# A nanobody for the helix and loops of a NifU domain protein

The site on this bacterial target, a NIF system FeS cluster assembly NifU C-terminal domain-containing protein, posed a problem of mixed chemistry. A helix presented nonpolar side chains beside polar and charged ones, with loops nearby, so a binder had to cover greasy surface without leaving polar groups buried and unpaired.

Target sequence: MDTSTETVITITDEALEQITALRDQEAIPGLALGIRISGVGSQGFIYETAFLRPEDVDDGDHIEEHATIPVAIPQESVDQLRGSVLDLTPDTGGLVLRNPNPATPPLGDPSEDLELEGSVEERIRTLLDKRINPAIASHGGIATLVRVELPLAYLELGGGCQGCGLAAMTLRQGIEATIKDQIPEIDEVVDVTNHDLGENPFYV

Starting nanobody (VHH): EVQLVESGGGLVQPGRSLTLSCAASGFTVRNHAMGWYRQAPGKQRELVAAILGSTIIYADSVKGRFTISRDNAKNSIYLQMNSLRPEDTALYYCAAFFLELNETYWGQGTQVTVSS

Backbone model:
């Protein structure tokens, strides 16, 4: 019976009928539907779709069968496409890919080797130096560890990470998410950037 | 295509209430920092309220009077404005920030006028 218990994407019946009709217009036997993520743009992931001849499907591609057509997905796109639904828009009848995965990943590349050794404080400093600060520098931001009082980490945020704008809010959330993901002892990151009255007891 | 469509503005008397709505399309409001900005004539655009995840911030001038909220099912954010004052008169904009693009997207704005 079906040896694949899970497909990467779902194609609605309505979309499948449209895709099959388009494939049949090509009058080429054996066409697969290729889907890949080619990048991230202003509206989220950038998708490329094409009908592929069997010889054009890469040997390493993930192949899944959808009733009338095989779908080929490059391995690097599989995780980011997982759970997506290929559907028709009700208004135009055009194809749309509804993707549940966010296009804005956590700060830095989580697949990079990052050796976090030593105390909680030492590991946080390494994480800031090697992953967080490189990722936020392009937004003009910087984060500095002030102290650790478990389960709290106290950071001073500068540049683009300061203020009340949407960009600053987003950067602060990304920093906290990255620390909590990599440093299990930390439950909360506290921003101590405010230097108004009494916030600097070493005013010397 | 990313679109933000504000509605709910109008002319109201001081002390009354008004609710602004912002319907988003082309992205999911759940995953983005979103907020309301306003711009009065001759002034710079300023943040009024923002929401990201469970975190909400307000400008000092509106704390206790305005409430931002998000409805993920309707892909929308709202601004409940209570105890309106003439100084709240402005063009109110919905905004969303996209980190990987380092870009803020804006709606066209909805006018709120508070006068006797």
């Amino acid at each position: 019976m079906d040896t694949s218990t899970e497909t990467v994407i779902t194609i609605t019946d309505e979309a499948l009928e449209q895709i099959t009709a388009l494939r049949d217009q090509e009058a080429i036997p054996g066409l697969a539907l290729g889907i890949r993520i080619s990048g991230v743009g202003s509206q989220g992931f950038i998708y490329e779709t094409a009908f592929l001849r069997p010889e054009d499907v890469d040997d390493g591609d993930h192949i899944e069968e959808h009733a009338t057509i095989p779908v080929a997905i490059p391995q690097e796109s599989v995780d980011q496409l997982r759970g997506s639904v290929l559907d028709l828009t009700p208004d135009t009848g055009g194809l749309v890919l509804r993707n549940p995965n966010p296009a804005t990943p956590p700060l830095g590349d989580p697949s990079e080797d990052l050796e976090l050794e030593g105390s909680v404080e030492e590991r946080i400093r390494t994480l800031l130096d090697k992953r967080i600060n490189p990722a936020i520098a392009s937004h003009g931001g910087i984060a500095t560890l002030v102290r650790v009082e478990l389960p709290l980490a106290y950071l001073e945020l500068g540049g683009g990470c300061q203020g009340c704008g949407l960009a600053a809010m987003t950067l602060r959330q990304g920093i906290e998410a990255t620390i909590k993901d990599q440093i299990p002892e930390i439950d909360e990151v506290v921003d101590v950037t405010n230097h108004d009255l009494g916030e600097n007891p070493f005013y010397v | 295509e990313v679109q933000l469509v504000e509605s709910g503005g109008g002319l109201v008397q001081p002390g009354r209430s008004l609710t602004l709505s912002c319907a988003a399309s082309g992205f999911t409001v759940r995953n983005h920092a979103m907020g309301w900005y306003r711009q009065a004539p001759g002034k710079q655009r300023e943040l009024v309220a923002a929401i990201l995840g469970s975190t909400i911030i307000y400008a000092d001038s509106v704390k206790g009077r305005f409430t931002i909220s998000r409805d993920n099912a309707k892909n929308s954010i709202y601004l409940q404005m209570n105890s309106l004052r003439p100084e709240d008169t402005a063009l109110y904009y919905c905004a969303a920030f996209f980190l990987e693009l380092n870009e803020t997207y804006w709606g066209q704005g909805t006018q709120v006028t508070v006068s006797s």

Structures and outcomes were computed rather than measured, with each binding change reflecting how a structure prediction model rated the variant's interface. Numbering is sequential along each chain, not by an antibody scheme.

## CDR2, CDR3 and the target helix

The first candidate had tyrosine in place of Leu52, methionine in place of Thr55 and tyrosine in place of Phe97. On the target, Leu52 had touched Met169 and Gln173, Thr55 had touched Met169, and Phe97 had covered Leu166, Ala167 and Thr170. The candidate outperformed the start in silico and became the running best. In a shifted pose, Tyr52 added target Thr170, Met55 added Gln173, and Tyr97 hydrogen-bonded to His139. The longer side chains may have helped, though none was tested alone.

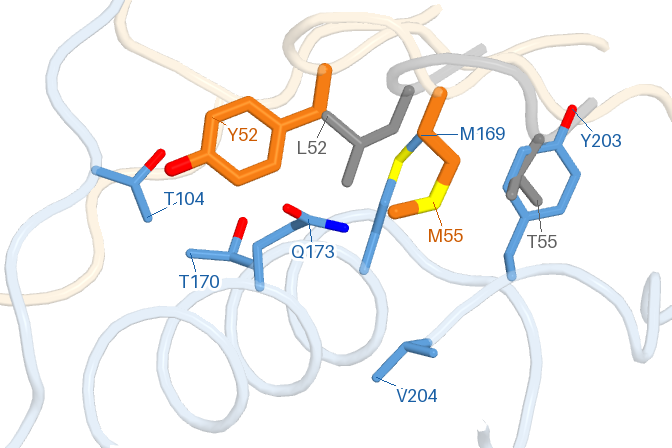
Tyrosine in place of Leu52 and methionine in place of Thr55 (old side chains gray, new orange), with target Met169, Thr170 and Gln173 in blue. Each close-up shows one of several predicted models, with close polar atoms joined by dashes; the text goes by what most predictions agree on, which may be fewer bonds.

Next came leucine in place of Tyr52, leucine in place of Ile56 and proline in place of Glu100. Tyr52 lay against the target helix, Ile56 had no consistent partner, and Glu100 grazed target Ser42. The combination was computed to be unfavorable and was dropped. The binder could not be placed reliably, leaving the cause unclear.

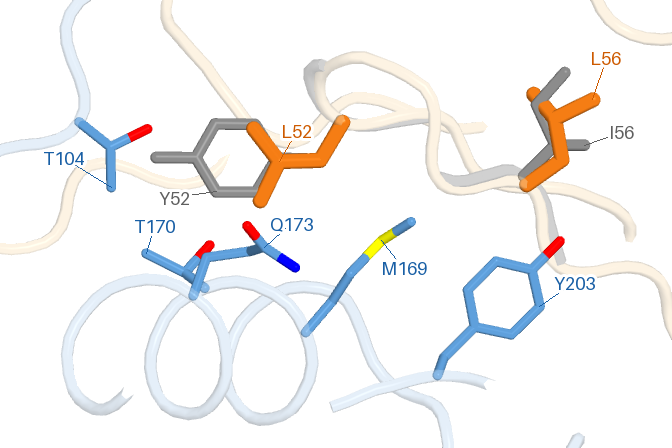
Leucine in place of both Tyr52 and Ile56, overlaid on the earlier pose, with target Met169, Thr170 and Gln173.

Proline in place of Glu100 returned with threonine in place of Met55, which touched target Met169 and Gln173, and aspartate in place of Asn102, which touched target His139. This candidate underperformed in silico. The pose moved and Asp102 hydrogen-bonded to His139, but Thr55 missed Gln173. That loss, or proline's constraint on CDR3, may have outweighed the new bond.

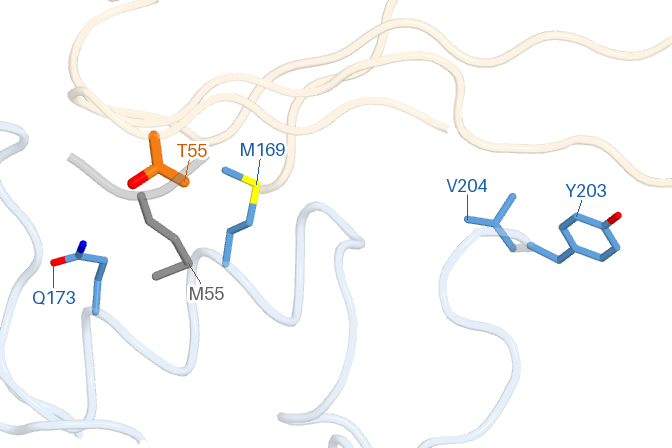
Threonine in place of Met55, with target Met169 and Gln173.

## CDR1 and the surface around target Met169

Glycine in place of Arg30 removed a CDR1 side chain that rested on target Pro100 and Asn101. It was predicted to be tolerated, without gain, and was not kept. The binder shifted and Gly30 only skimmed that loop, suggesting that arginine's contacts had been worth little.

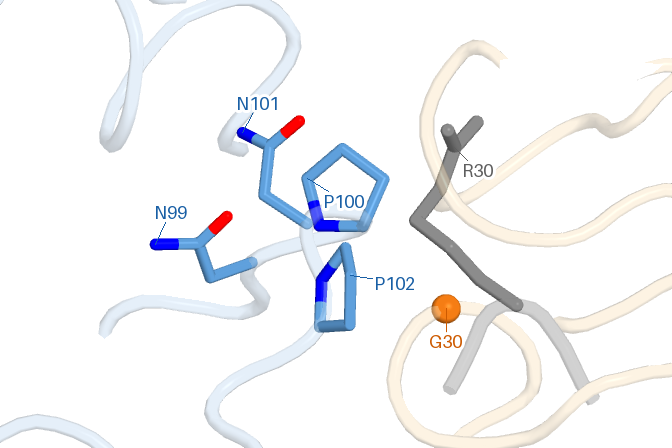
Glycine in place of Arg30, with target Asn99 through Pro102.

Another candidate put leucine in place of Tyr52, on the target helix, and glutamate in place of Ile57, which touched target Met169 and Tyr203. Predicted binding stayed about level, so the running best stood. In a shifted pose, Glu57 formed a salt bridge with target Arg172, while Leu52 missed target Thr170. Target His139 lost its hydrogen bond to Tyr97 and gained one to the backbone of binder Leu99. Gains and losses perhaps cancelled.

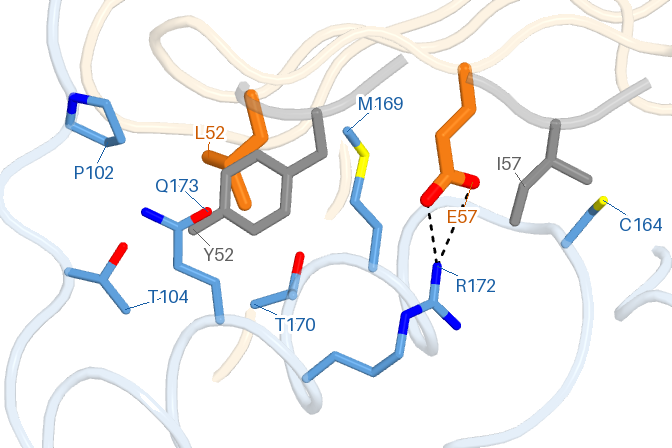
Leucine in place of Tyr52 and glutamate in place of Ile57, with target Met169, Arg172 and Gln173.

Tryptophan in place of Ala50, which sat against target Met169, was paired with phenylalanine in place of the unengaged Ile56. The result was expected to be a much weaker binder. No dependable pose emerged; plausibly, tryptophan could not fit where a methyl group had.

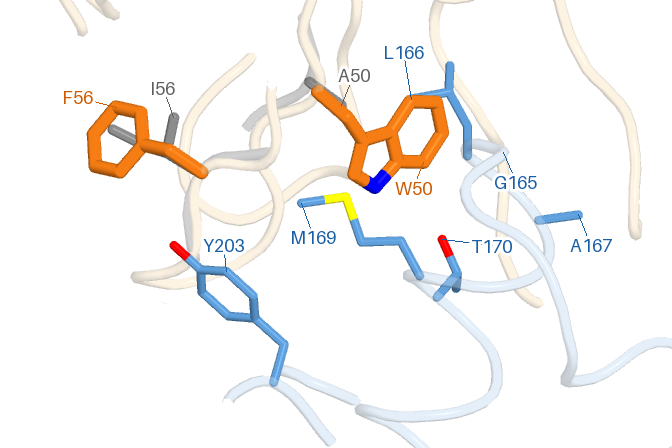
Tryptophan in place of Ala50 and phenylalanine in place of Ile56, overlaid on the earlier pose, with target Leu166 and Met169.

## CDR3 and its neighbors along the helix

Serine in place of Asn31, leucine in place of Ile51 and asparagine in place of Tyr97 came together. Asn31 brushed target Asn101 through Ala103, Ile51 brushed target Met169, and Tyr97 linked the helix to target His139. The set was predicted to be severely damaging and gave no trustworthy pose. Losing the ring was a likely contributor, though not isolated here.

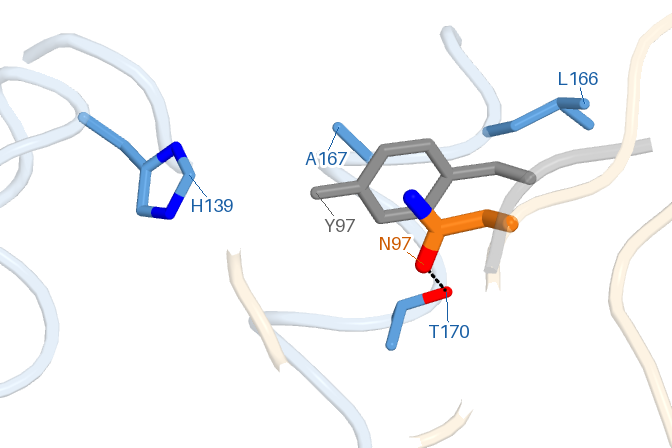
Asparagine in place of Tyr97, with target His139, Leu166, Ala167 and Thr170.

The next candidate carried glutamate in place of Met55, beside target Met169 and Gln173, and tyrosine in place of Leu99, beside target His139 and Thr170. It was computed to be favorable and became the running best. Glu55 kept Met169 while forming a salt bridge with target Arg172 and a hydrogen bond with Gln173. Tyr99 extended to target Pro105, Pro106 and Leu171, hydrogen-bonding to the Pro106 backbone and, through its own backbone, to His139. Tyr97 lost its His139 bond. Charge pairing, broader packing or both could explain the gain.

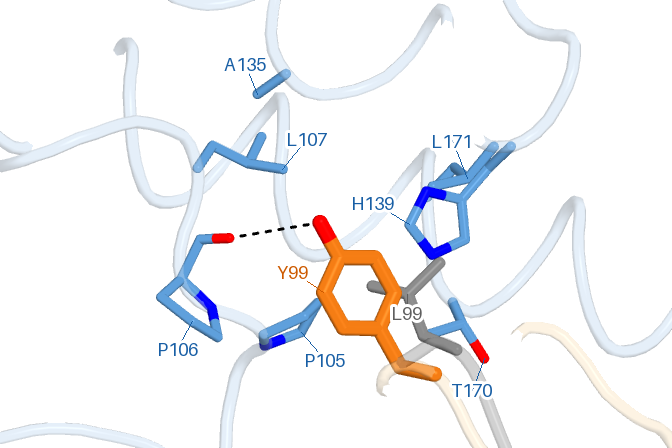
Tyrosine in place of Leu99, with target Pro105, Pro106, His139, Thr170 and Leu171.

Histidine in place of Tyr52 and leucine in place of Tyr97 altered two rings lying on the helix; Tyr52 also hydrogen-bonded to the backbone of target Ala103. The candidate underperformed badly in silico. Its placement was uncertain, but the smaller side chains may have covered the helix poorly.

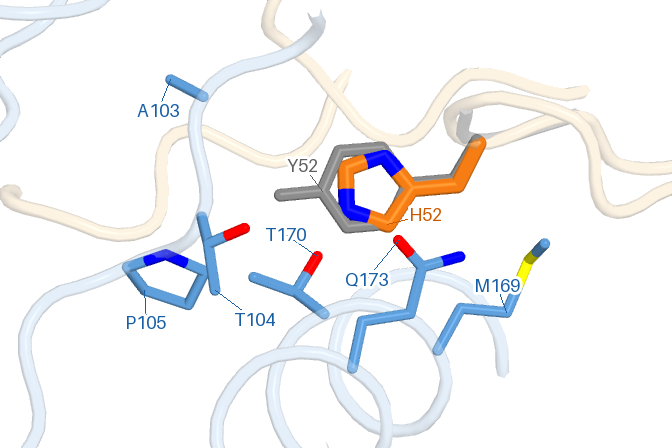
Histidine in place of Tyr52, overlaid on the earlier pose, with target Ala103, Met169, Thr170 and Gln173.

Isoleucine in place of Met34 changed a residue that scarcely reached target Leu166. The replacement was computed to be roughly neutral and was not adopted. Ile34 remained equally marginal, probably explaining the indifference.

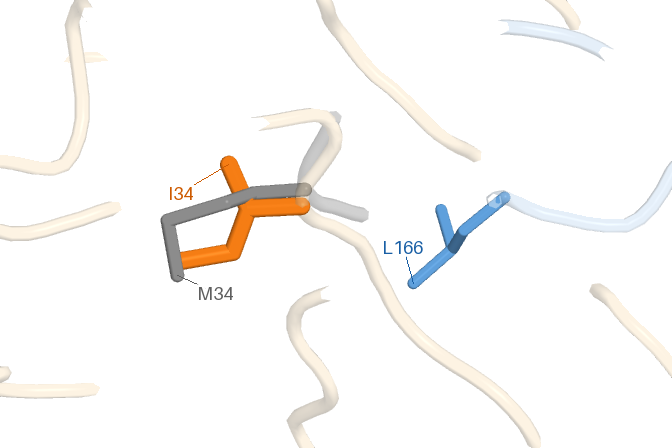
Isoleucine in place of Met34, with target Leu166.

Tyrosine in place of Thr28, which grazed target Gln43, accompanied serine in place of Tyr97, which covered target Leu166, Ala167 and Thr170. Far weaker binding was predicted, with no reliable pose. Serine was presumably too small for that patch, although Tyr28 may also have contributed.

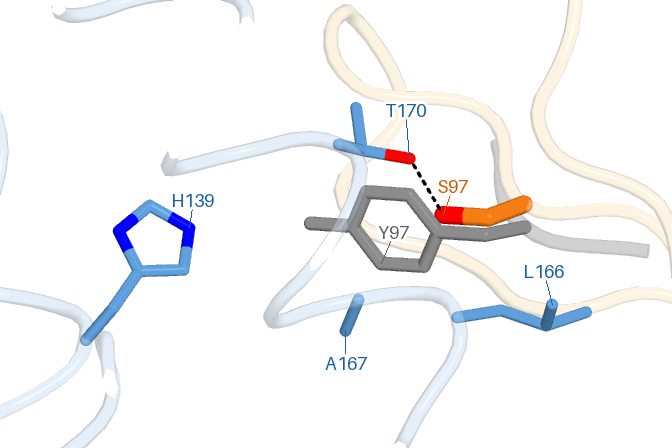
Serine in place of Tyr97, with target His139, Leu166, Ala167 and Thr170.

Then came arginine in place of Glu55, the partner of target Arg172, and glycine in place of Tyr99, which spanned target Pro105, His139 and Leu171. This pair was computed to be strongly unfavorable. Arg55 retained only a hydrogen bond to target Gln173, and Gly99 hardly reached target Thr170. The lost salt bridge and the vacated surface probably both mattered.

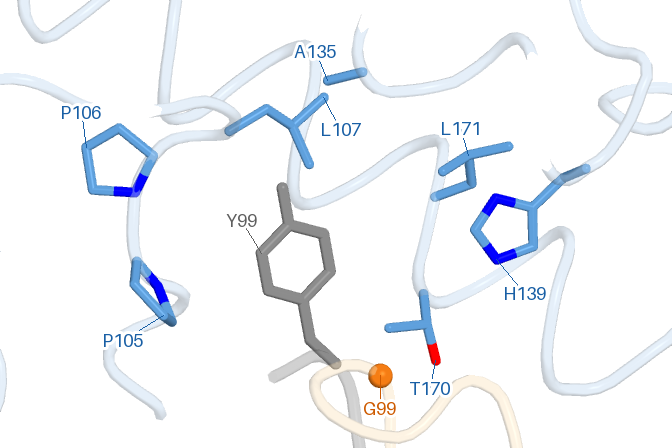
Glycine in place of Tyr99, with target Pro105, His139, Thr170 and Leu171.

Asparagine in place of Tyr97 was then tried alone, taking the ring off target Leu166, Ala167 and Thr170. The candidate was expected to be a weaker binder and was set aside. Asn97 still touched Leu166 and hydrogen-bonded to Thr170, but lost Ala167. A polar bond apparently could not substitute for broad aromatic packing.

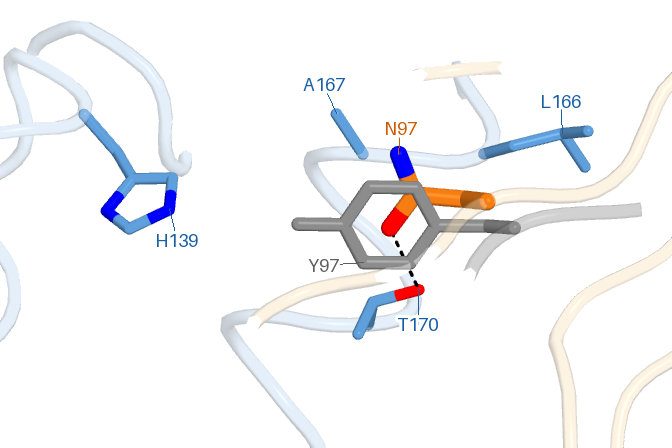
Asparagine in place of Tyr97, with target His139, Leu166, Ala167 and Thr170.

## The CDR1 rim and the base of CDR2

Glycine in place of Arg30 recurred, with the arginine now touching target Pro100 and hydrogen-bonding to the backbone of target Asn99. Here it was predicted to be advantageous and was carried forward. Gly30 made only glancing contact with target Pro100 through Pro102, which did not explain the gain. Given its earlier neutrality, the effect seemed to depend on the surrounding design.

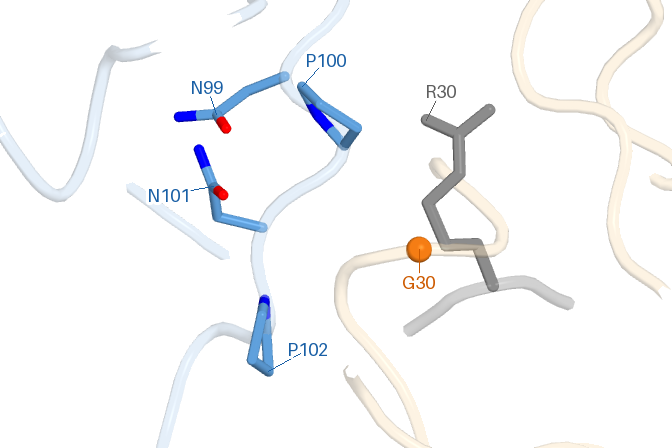
Glycine in place of Arg30, with target Asn99 through Pro102.

Threonine in place of Asn31 came with aspartate in place of Phe98. Asn31 had touched target Phe45 and bonded to the target backbone at Asn99, Asn101 and Ala103, while Phe98 had skimmed target Ser42. The candidate outperformed the running best in silico and succeeded it. Thr31 kept Phe45 and the Ala103 backbone bond, and Asp98 hydrogen-bonded to Ser42. Binder His32 also bonded to the Ser42 backbone, and binder Phe27 met target Gln43. Closer engagement of this loop may account for the pair's benefit.

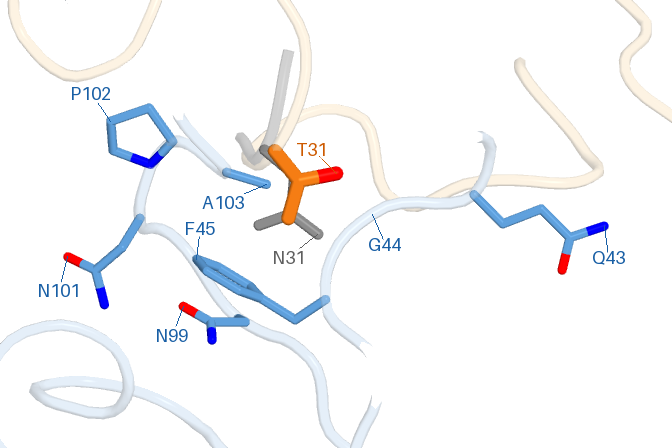
Threonine in place of Asn31, with target Phe45, Asn99, Asn101 and Ala103.

Isoleucine in place of Ala50 enlarged a side chain facing target Met169. It was predicted to be highly damaging. Ile50 additionally touched target Gly165 and Leu166, yet, as with tryptophan, the bulk probably crowded a close fit.

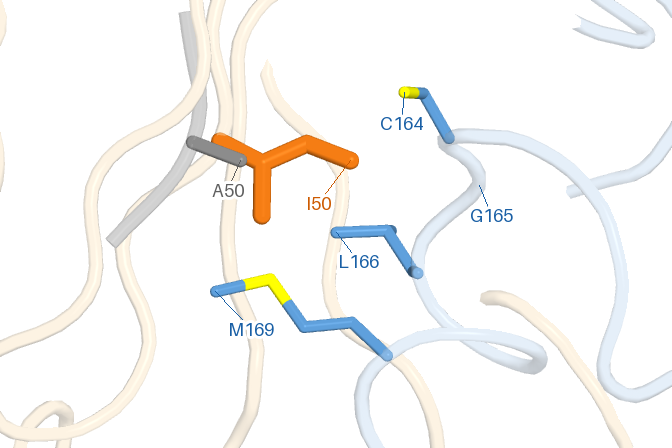
Isoleucine in place of Ala50, with target Gly165, Leu166 and Met169.

## The whole interface

The best design overall carried Gly30, Thr31, Tyr52, Glu55, Tyr97, Asp98 and Tyr99. It was expected to be a far stronger binder than the start, with moderate confidence in the modelled interface.

Final sequence: EVQLVESGGGLVQPGRSLTLSCAASGFTVGTHAMGWYRQAPGKQRELVAAIYGSEIIYADSVKGRFTISRDNAKNSIYLQMNSLRPEDTALYYCAAYDYELNETYWGQGTQVTVSS

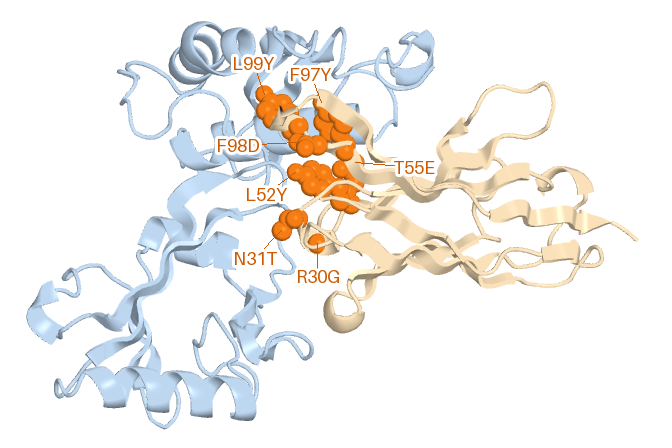
The final complex, with the target pale blue, the binder pale orange and side chains differing from the start as orange spheres.

The predictions favored aromatic coverage of the target helix, flanked by matched polar groups. The evidence was clearest at binder position 97, with a ring over target Leu166, Ala167 and Thr170. Tyr52 along target Met169 and Gln173, Tyr99 between target Pro105 and His139, Glu55 opposite target Arg172, and Thr31 and Asp98 at the loops were favored only in combinations. Leucine at 52 was also tolerated alongside Glu57, another route to Arg172. Glycine sufficed at 30.

The predictions argued against bulk at binder position 50, where alanine suited target Met169, and against smaller nonaromatic residues at 97, even one offering a hydrogen bond. Arginine at 55 with glycine at 99 was also disfavored, as were both combinations containing proline at 100.